# Nanobody design against a DUF4180 domain-containing protein

The target was a DUF4180 domain-containing protein from Kiritimatiellales.

Target sequence: MGYQLEFENCGSYLYARLSGKDSFAASLSYWNKIADQIKQTKHDRLLVHENLIGELTEAEMYDLVVDLQDSGLIDVRIAFFDENPADESLNNLGQLVANHRGGDICIFKSLSTARRWIEQVHE

Starting nanobody: EVQLVESGGGLVQAGGSLRLSCVASGITIGNHLKAWYRQPPGNERDWVATIYRDLTGYADSVKGRFTVSRDNAKNTLYLQMNSLEPEDTATYYCWDLRNKIWGQGTLVTVSS

Modelled complex:
């Protein structure tokens, strides 16, 4: 697969960290593993921290979101932080497609702001 | 050869409206991802709005006030900005993801 995926149970939310190489196949793989981990831990909040090399096409990003529609992630509030600022436009596409289909994803420019946001959902 | 050219910026009073245009040449606006960004004076570029096919998305700070749209026959992307506030003062840029190109920008100044 070319990527590493690590989880940390942060109490009210699950933290997932990704590093290594990205591709459509890799993305489908690690998002399904994240969905499985969410089901196992019963979290409804997720912080995804990406540090990946590789770029999906627009069509691949669209197809990825569609392929994950039934994964259970639609019911999970997701904070998303990508260490590579060059990915912003493509990540915004993923957010747009996912949220249009009923998801709840917000993209952040720093890990600290993402963490603060995902911790504050009670209020 | 490939070019995005913004226009429609200017000075407007708070509460006013402007419509920005971004005309493409050498590429088509089409169904591919286009976005508006803005750069407030002395600050970094911030995402404003994205359009992909029929889907649109907005930054929280502009939701309900700004509308992105496109006219493929005119090969033009638009940003309708209503209820403008002084915080909206910035140079506005259009962005094409496929070719990774920016326009030259158009300045919007909102006075109180």
């Amino acid at each position: 697969m070319g990527y590493q995926l690590e989880f940390e149970n942060c109490g009210s939310y699950l933290y997932a960290r990704l590093s290594g190489k990205d591709s459509f196949a890799a993305s489908l793989s690690y998002w399904n593993k994240i969905a499985d981990q969410i089901k196992q831990t019963k979290h409804d909040r997720l912080l995804v921290h990406e540090n990946l090399i590789g770029e999906l096409t627009e069509a691949e990003m669209y197809d990825l979101v569609v392929d994950l529609q039934d994964s259970g992630l639609i019911d999970v509030r997701i904070a998303f932080f990508d260490e590579n600022p060059a990915d912003e436009s493509l990540n915004n596409l993923g957010q747009l497609v996912a949220n249009h289909r009923g998801g709840d994803i917000c993209i952040f420019k720093s890990l600290s702001t993402a963490r603060r946001w995902i911790e504050q959902v009670h209020e | 050869e490939v070019q995005l050219v913004e226009s429609g910026g200017g000075l407007v009073q708070a509460g006013g409206s402007l419509r920005l245009s971004c005309v493409a040449s050498g590429i088509t606006i089409g169904n591919h991802l286009k976005a508006w960004y803005r750069q407030p004076p002395g600050n970094e570029r911030d995402w404003v709005a994205t359009i992909y096919r029929d889907l649109t998305g907005y930054a929280d700070s502009v939701k309900g006030r700004f509308t992105v749209s496109r006219d493929n026959a005119k090969n033009t992307l638009y940003l309708q900005m209503n209820s403008l506030e002084p915080e909206d003062t910035a140079t506005y840029y259009c962005w094409d993801l496929r070719n990774k190109i920016w326009g030259q920008g158009t300045l919007v100044t909102v006075s109180s």

All structures were modelled, and every statement about binding is a prediction drawn from those models, not a measurement.

## The CDR2 loop and the target's Leu96

The first mutant carried L55P (numbering is sequential along each chain, not by an antibody scheme). In the starting design, which served as the parent, Leu55 in CDR2 rested against the target's Leu96, Val97 and His100. The mutation was expected to hurt. The mutant could not be placed reliably on the target, but proline has less reach than leucine and restricts the backbone, and either could have disturbed this contact.

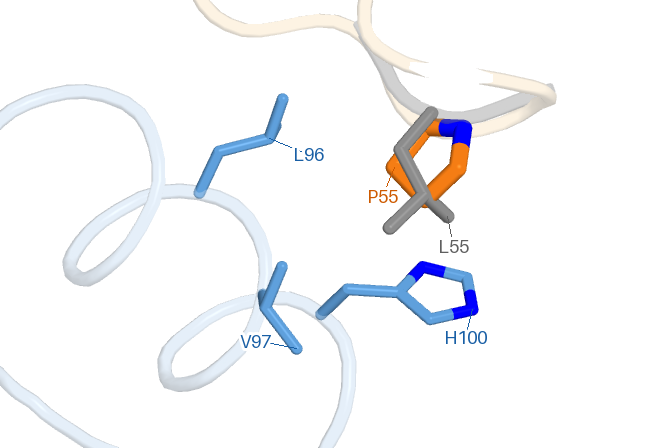
L55P laid onto the parent's pose, with the old side chain in gray, the new one in orange and the target's Leu96, Val97 and His100 in blue. In every panel, a dashed line is a polar contact in that particular model; the discussion ignores those that don't recur across predictions.

L55I+W95S changed the same leucine along with Trp95 in CDR3, which lay against the target's Ser89 and hydrogen-bonded to it. The modelled interaction got weaker, and the binding geometry was uncertain. Isoleucine's different branching or the loss of the large ring could have been responsible.

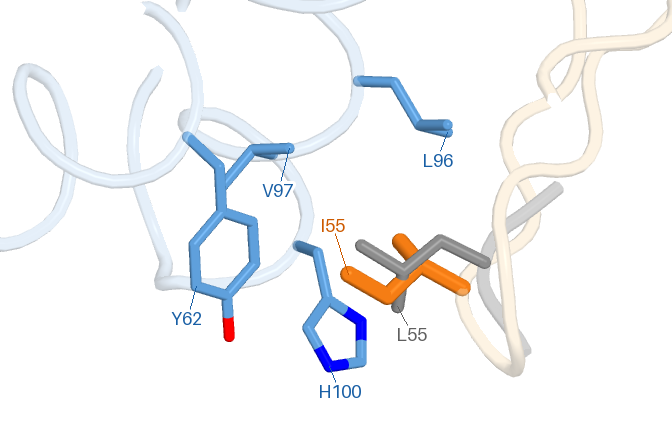
L55I is shown with the target's Tyr62, Leu96, Val97 and His100.

## The surface around the target's Glu58 and Leu93

In L33M+G57S, the first mutation replaced Leu33 of CDR1, whose backbone hydrogen-bonded to the target's Glu58 while its side chain met the target's Leu93. The second replaced Gly57 of CDR2, which only grazed the target's Leu96. Predicted binding stayed about the same, and the parent was kept. Met33 preserved both contacts and also reached the target's Ser89, while Ser57 remained marginal. A flexible hydrophobic residue seemed a fair substitute for leucine, although the two mutations could have offset each other.

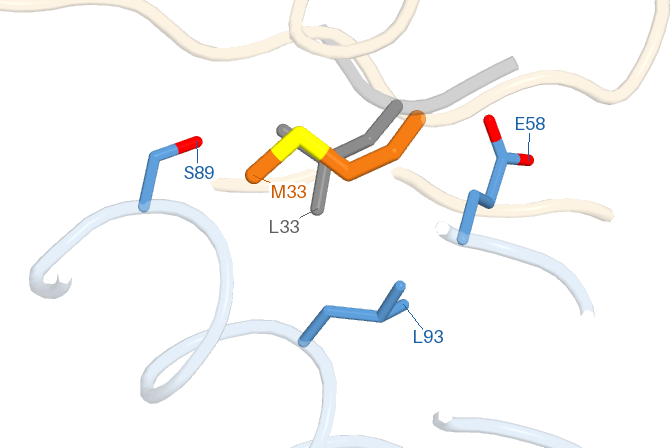
L33M is shown with the target's Glu58, Ser89 and Leu93.

L33R put a positive charge where the nanobody's leucine had touched the target's Leu93, close to its Glu58. The result was a weaker modelled interaction. No dependable pose emerged, so there was no evidence of a salt bridge. A long, charged side chain was probably hard to accommodate against a hydrophobic surface, even with an acid nearby.

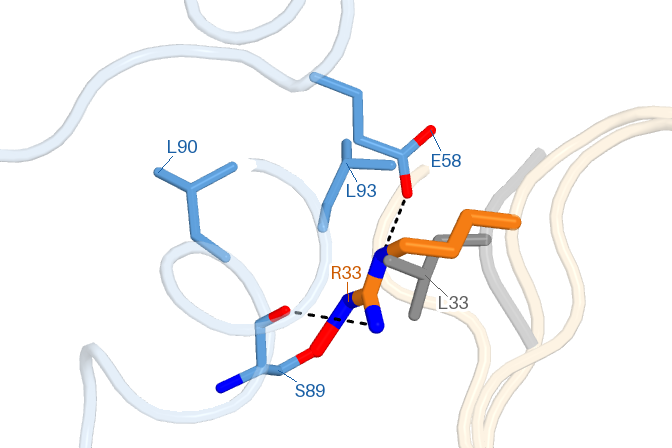
L33R is shown with the target's Glu58, Ser89, Leu90 and Leu93.

N31D+L97N altered CDR1 and CDR3 together. Asn31 had no consistent contact with the target, whereas Leu97 lay against the target's Glu58, Ser89 and Leu90. The modelled interaction got much stronger, and this mutant became the parent. Asn97 hydrogen-bonded to Glu58, the nanobody's Leu33 gained packing against Glu58 and Ser89, and Asp31 still had no steady partner. An amide plausibly suited the neighbouring carboxylate better than leucine had, but neither mutation was tested alone, so the gain belonged to the pair.

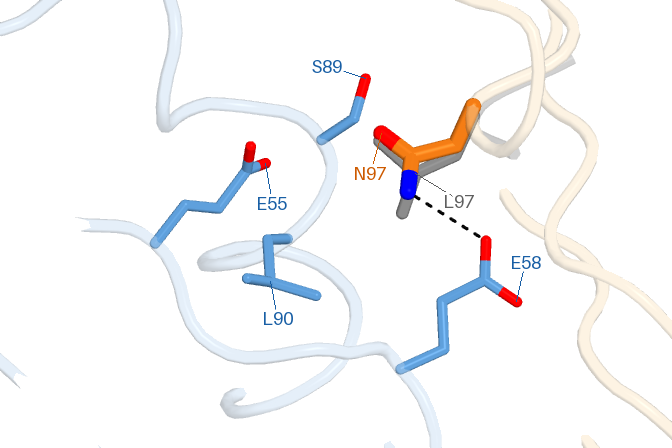
L97N is shown with the target's Glu55, Glu58, Ser89 and Leu90.

Y52N removed a CDR2 aromatic ring that lay across the target's Glu58, Tyr62 and Leu93. It was expected to hurt badly. Asn52 hydrogen-bonded to Glu58 and Tyr62 and still touched Leu93, and the nanobody's Arg53 came to rest on Tyr62. The new bonds apparently could not repay the loss of the ring's broad packing, perhaps because polar groups must give up bonds to water before they pair with each other.

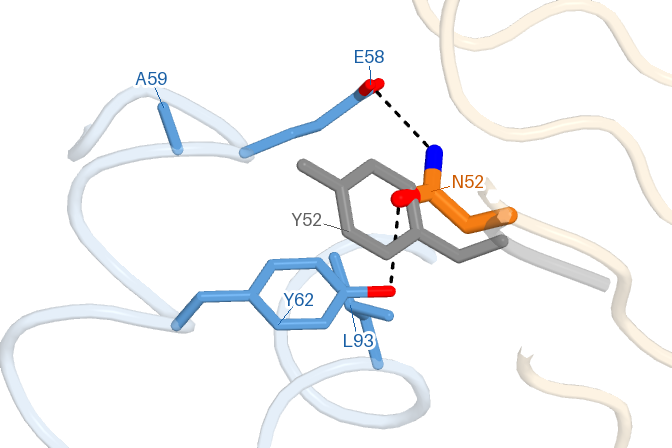
Y52N is shown with the target's Glu58, Ala59, Tyr62 and Leu93.

## The target's helix from Ser89 to His100

L33I+L55W replaced two leucines of the nanobody. In the parent, Leu33 touched the target's Glu58, Ser89 and Leu93, and Leu55 touched its Leu96 and His100. The modelled interaction weakened sharply, leaving no trustworthy pose. Tryptophan may have been too bulky for position 55, though a cost from isoleucine could not be excluded.

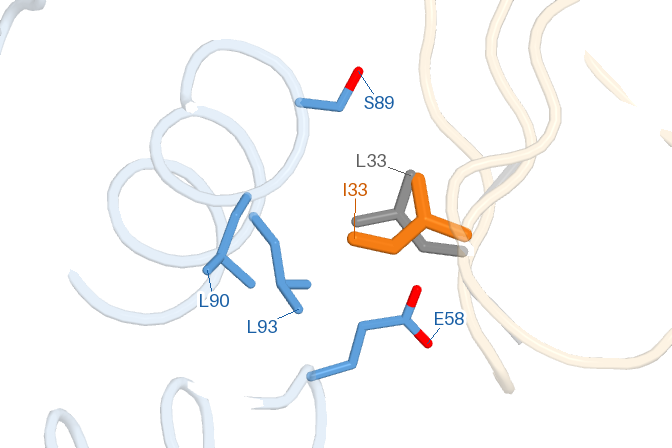
L33I is shown with the target's Glu58, Ser89, Leu90 and Leu93.

L55Y+N97D swapped that same Leu55 for tyrosine and changed Asn97, the hydrogen-bond partner of the target's Glu58. Together they were expected to hurt greatly, and the new contacts could not be established. Aspartate lacks asparagine's side-chain donor and would be likely to repel Glu58, but the larger ring at position 55 may also have contributed.

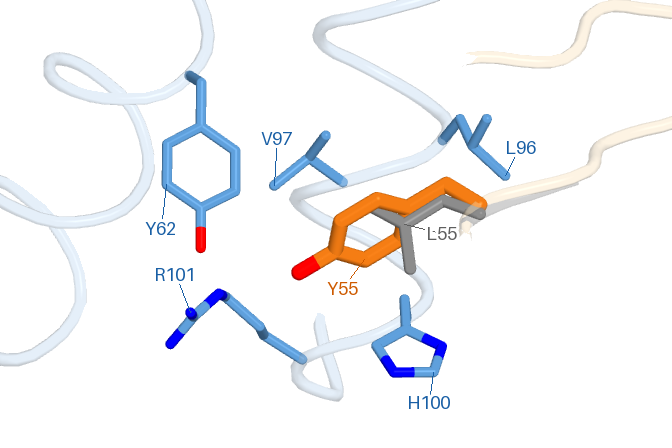
L55Y is shown with the target's Tyr62, Leu96, Val97, His100 and Arg101.

W95H put a smaller ring in place of the CDR3 tryptophan that hydrogen-bonded to the target's Ser89. A much stronger modelled interaction followed, and the mutation was carried forward with N31D+L97N. His95 kept the bond. The nanobody's framework Tyr37 gained a hydrogen bond to the Ser89 backbone, its Asn97 settled against Ser89, and its Leu55 reached the target's Tyr62, although its His32 lost a bond to the target's Glu58. Histidine probably let the surfaces fit more closely while still giving the serine a polar partner.

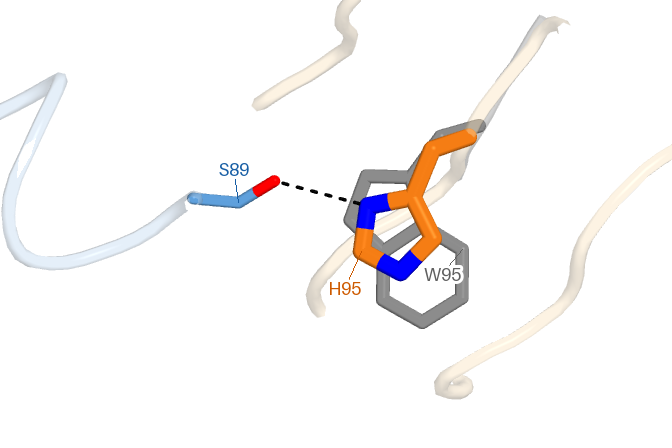
W95H is shown with the target's Ser89.

G57D added an acidic side chain where the nanobody's glycine had just brushed the target's Leu96. Relative to the new parent, it was expected to hurt considerably. Asp57 leaned on Leu96 and hydrogen-bonded to the target's Gln95. However, the nanobody's Tyr37 lost its bond to the target's Ser89 backbone, and its Leu55 left the target's Tyr62. The local gains may have come at the price of shifting the wider interface.

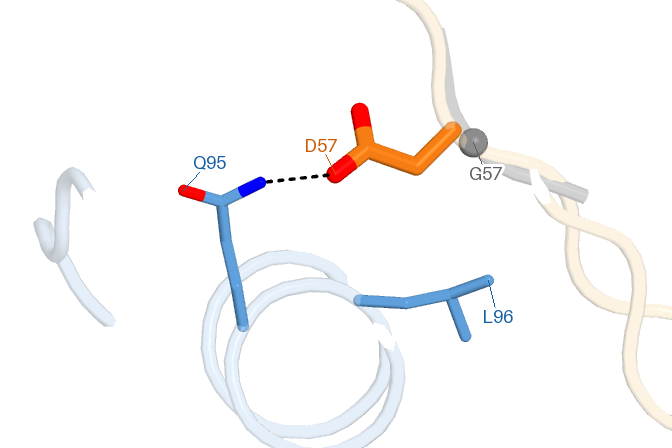
G57D is shown with the target's Gln95 and Leu96.

## Packing by CDR1 and CDR2

L33V shortened the CDR1 leucine, which by then contacted the target's Glu58, Ser89, Leu90 and Leu93. The modelled interaction hardly changed, and the parent kept leucine. Val33 retained the backbone bond to Glu58 and touched Glu58 and Leu93, but no longer reached Ser89 or Leu90. Elsewhere in the nanobody, His32 regained its bond to Glu58 and Asn97 bonded to Ser89, while Tyr37 and His95 lost their bonds to that serine. These gains and losses seemed to balance.

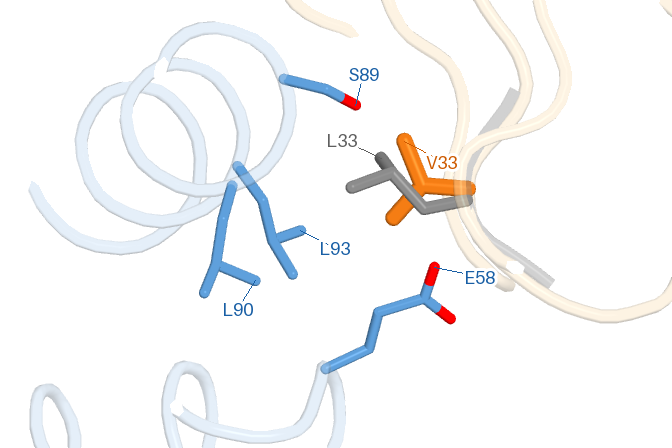
L33V is shown with the target's Glu58, Ser89, Leu90 and Leu93.

Y52V substituted a small hydrophobic residue for the ring that covered the target's Glu58, Tyr62 and Leu93. This made the modelled interaction far weaker, with no reliable placement of the nanobody. Taken with Y52N, it suggested that the site needed tyrosine's size and flat face, which neither a small polar nor a small nonpolar side chain supplied.

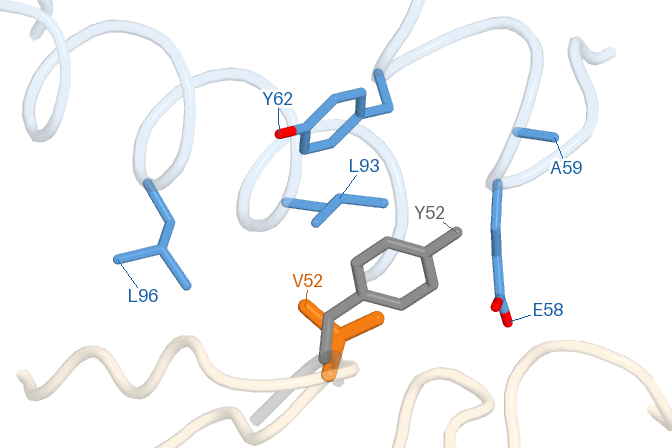
Y52V is shown with the target's Glu58, Ala59, Tyr62, Leu93 and Leu96.

G57A added a methyl group to the CDR2 glycine that skimmed the target's Leu96. It was expected to hurt a great deal. Ala57 packed against Leu96 and the nanobody's Asn97 bonded to the target's Ser89, but its Tyr37 lost its bonds to Ser89 and its Leu55 again left the target's Tyr62. The resemblance to G57D suggested that this parent's fit left little room at position 57. Serine had appeared tolerable there, but alongside L33M and before the CDR3 mutations had adjusted the interface.

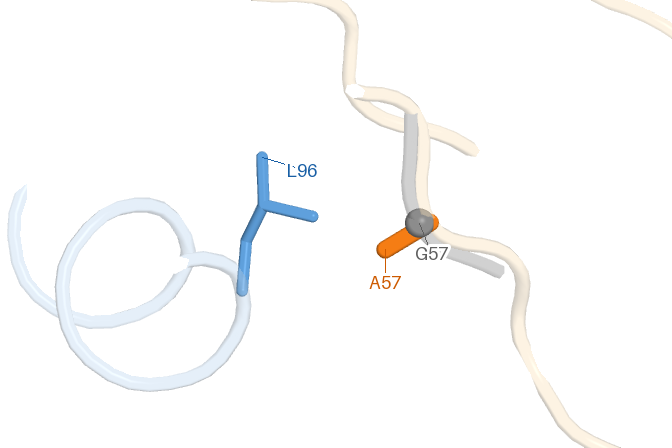
G57A is shown with the target's Leu96.

L33Y+Y52V added a ring to CDR1 and removed one from CDR2. The old residues shared the target's Glu58 and Leu93, with Leu33 also touching its Ser89 and Leu90, and Tyr52 its Tyr62. The modelled interaction became much weaker, and the pose was too uncertain to interpret. Tyrosine at position 33 evidently did not make up for the loss already seen with Y52V.

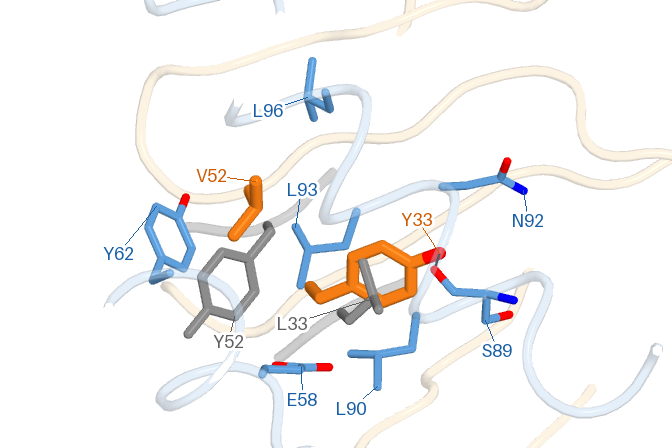
L33Y+Y52V is shown with the target's Glu58, Tyr62, Ser89, Leu90, Asn92, Leu93 and Leu96.

L55G removed the CDR2 side chain that sat against the target's Tyr62 and Leu96. The change was expected to hurt severely, and no clear binding arrangement was found. Glycine would give up the hydrophobic contact and loosen the loop. As with L55P, the likely lesson was that leucine's packing helped hold CDR2 on the target.

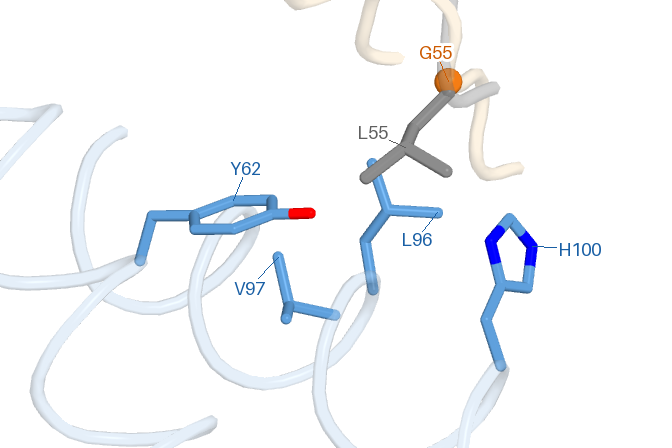
L55G is shown with the target's Tyr62, Leu96, Val97 and His100.

L33Y on its own replaced the leucine lying among the target's Glu58, Ser89, Leu90 and Leu93, leaving the nanobody's Tyr52 in place. The modelled interaction was far weaker than the parent's, and the mutant could not be positioned with confidence. Given the results with valine, methionine and arginine, the site probably accepted moderate nonpolar side chains but had no room for a rigid ring with a polar tip.

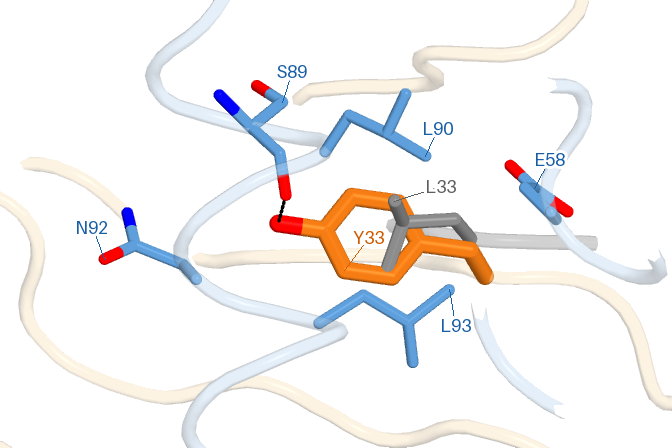
L33Y is shown with the target's Glu58, Ser89, Leu90, Asn92 and Leu93.

## The whole interface

The best design was N31D+W95H+L97N. Its predicted interaction was much stronger than that of the starting nanobody, and its interface was modelled with confidence.

Final nanobody: EVQLVESGGGLVQAGGSLRLSCVASGITIGDHLKAWYRQPPGNERDWVATIYRDLTGYADSVKGRFTVSRDNAKNTLYLQMNSLEPEDTATYYCHDNRNKIWGQGTLVTVSS

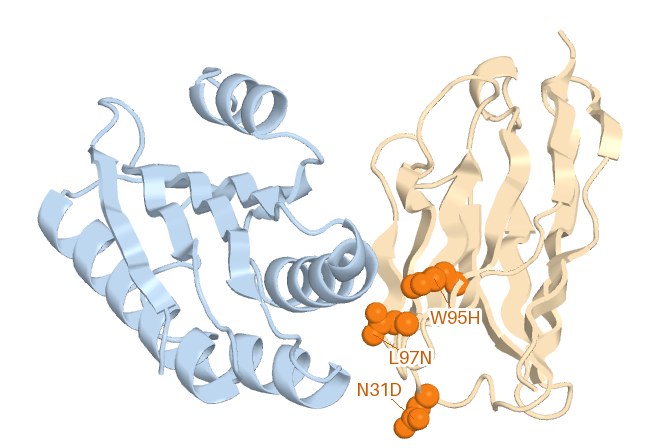
The final complex is shown with the target in pale blue, the nanobody in pale orange and the side chains that differ from the start as orange spheres.

The predictions favored compact polar partners for the target's Glu58 and Ser89. The nanobody's Asn97 and the backbones of its Leu33 and Arg98 bonded to Glu58, while its His95 and Tyr37 bonded to Ser89. Histidine at position 95 was the only gain traced to a single mutation, since Asn97 arrived together with Asp31.

Beside these bonds, the models favored well-fitted packing on the target's Tyr62, Leu93 and Leu96. On the nanobody, that meant a modest hydrophobic residue such as leucine or valine at 33, tyrosine at 52, leucine at 55 and glycine at 57. Other contacts were never varied, including salt bridges from the nanobody's Asp46 and Lys100 to the target's Lys109 and Glu55, respectively, and the packing of the nanobody's Trp47 on the target's Asn92.

The predictions argued against arginine or tyrosine at nanobody position 33, small residues at 52, proline or glycine at 55, and alanine or aspartate at 57. Aromatic residues or isoleucine at 55, isoleucine at 33, serine at 95 and aspartate at 97 were suspect only as parts of double mutants. Overall, they favored a binder that satisfied the target's Glu58 and Ser89 without trading away the neighbouring hydrophobic packing for extra hydrogen bonds.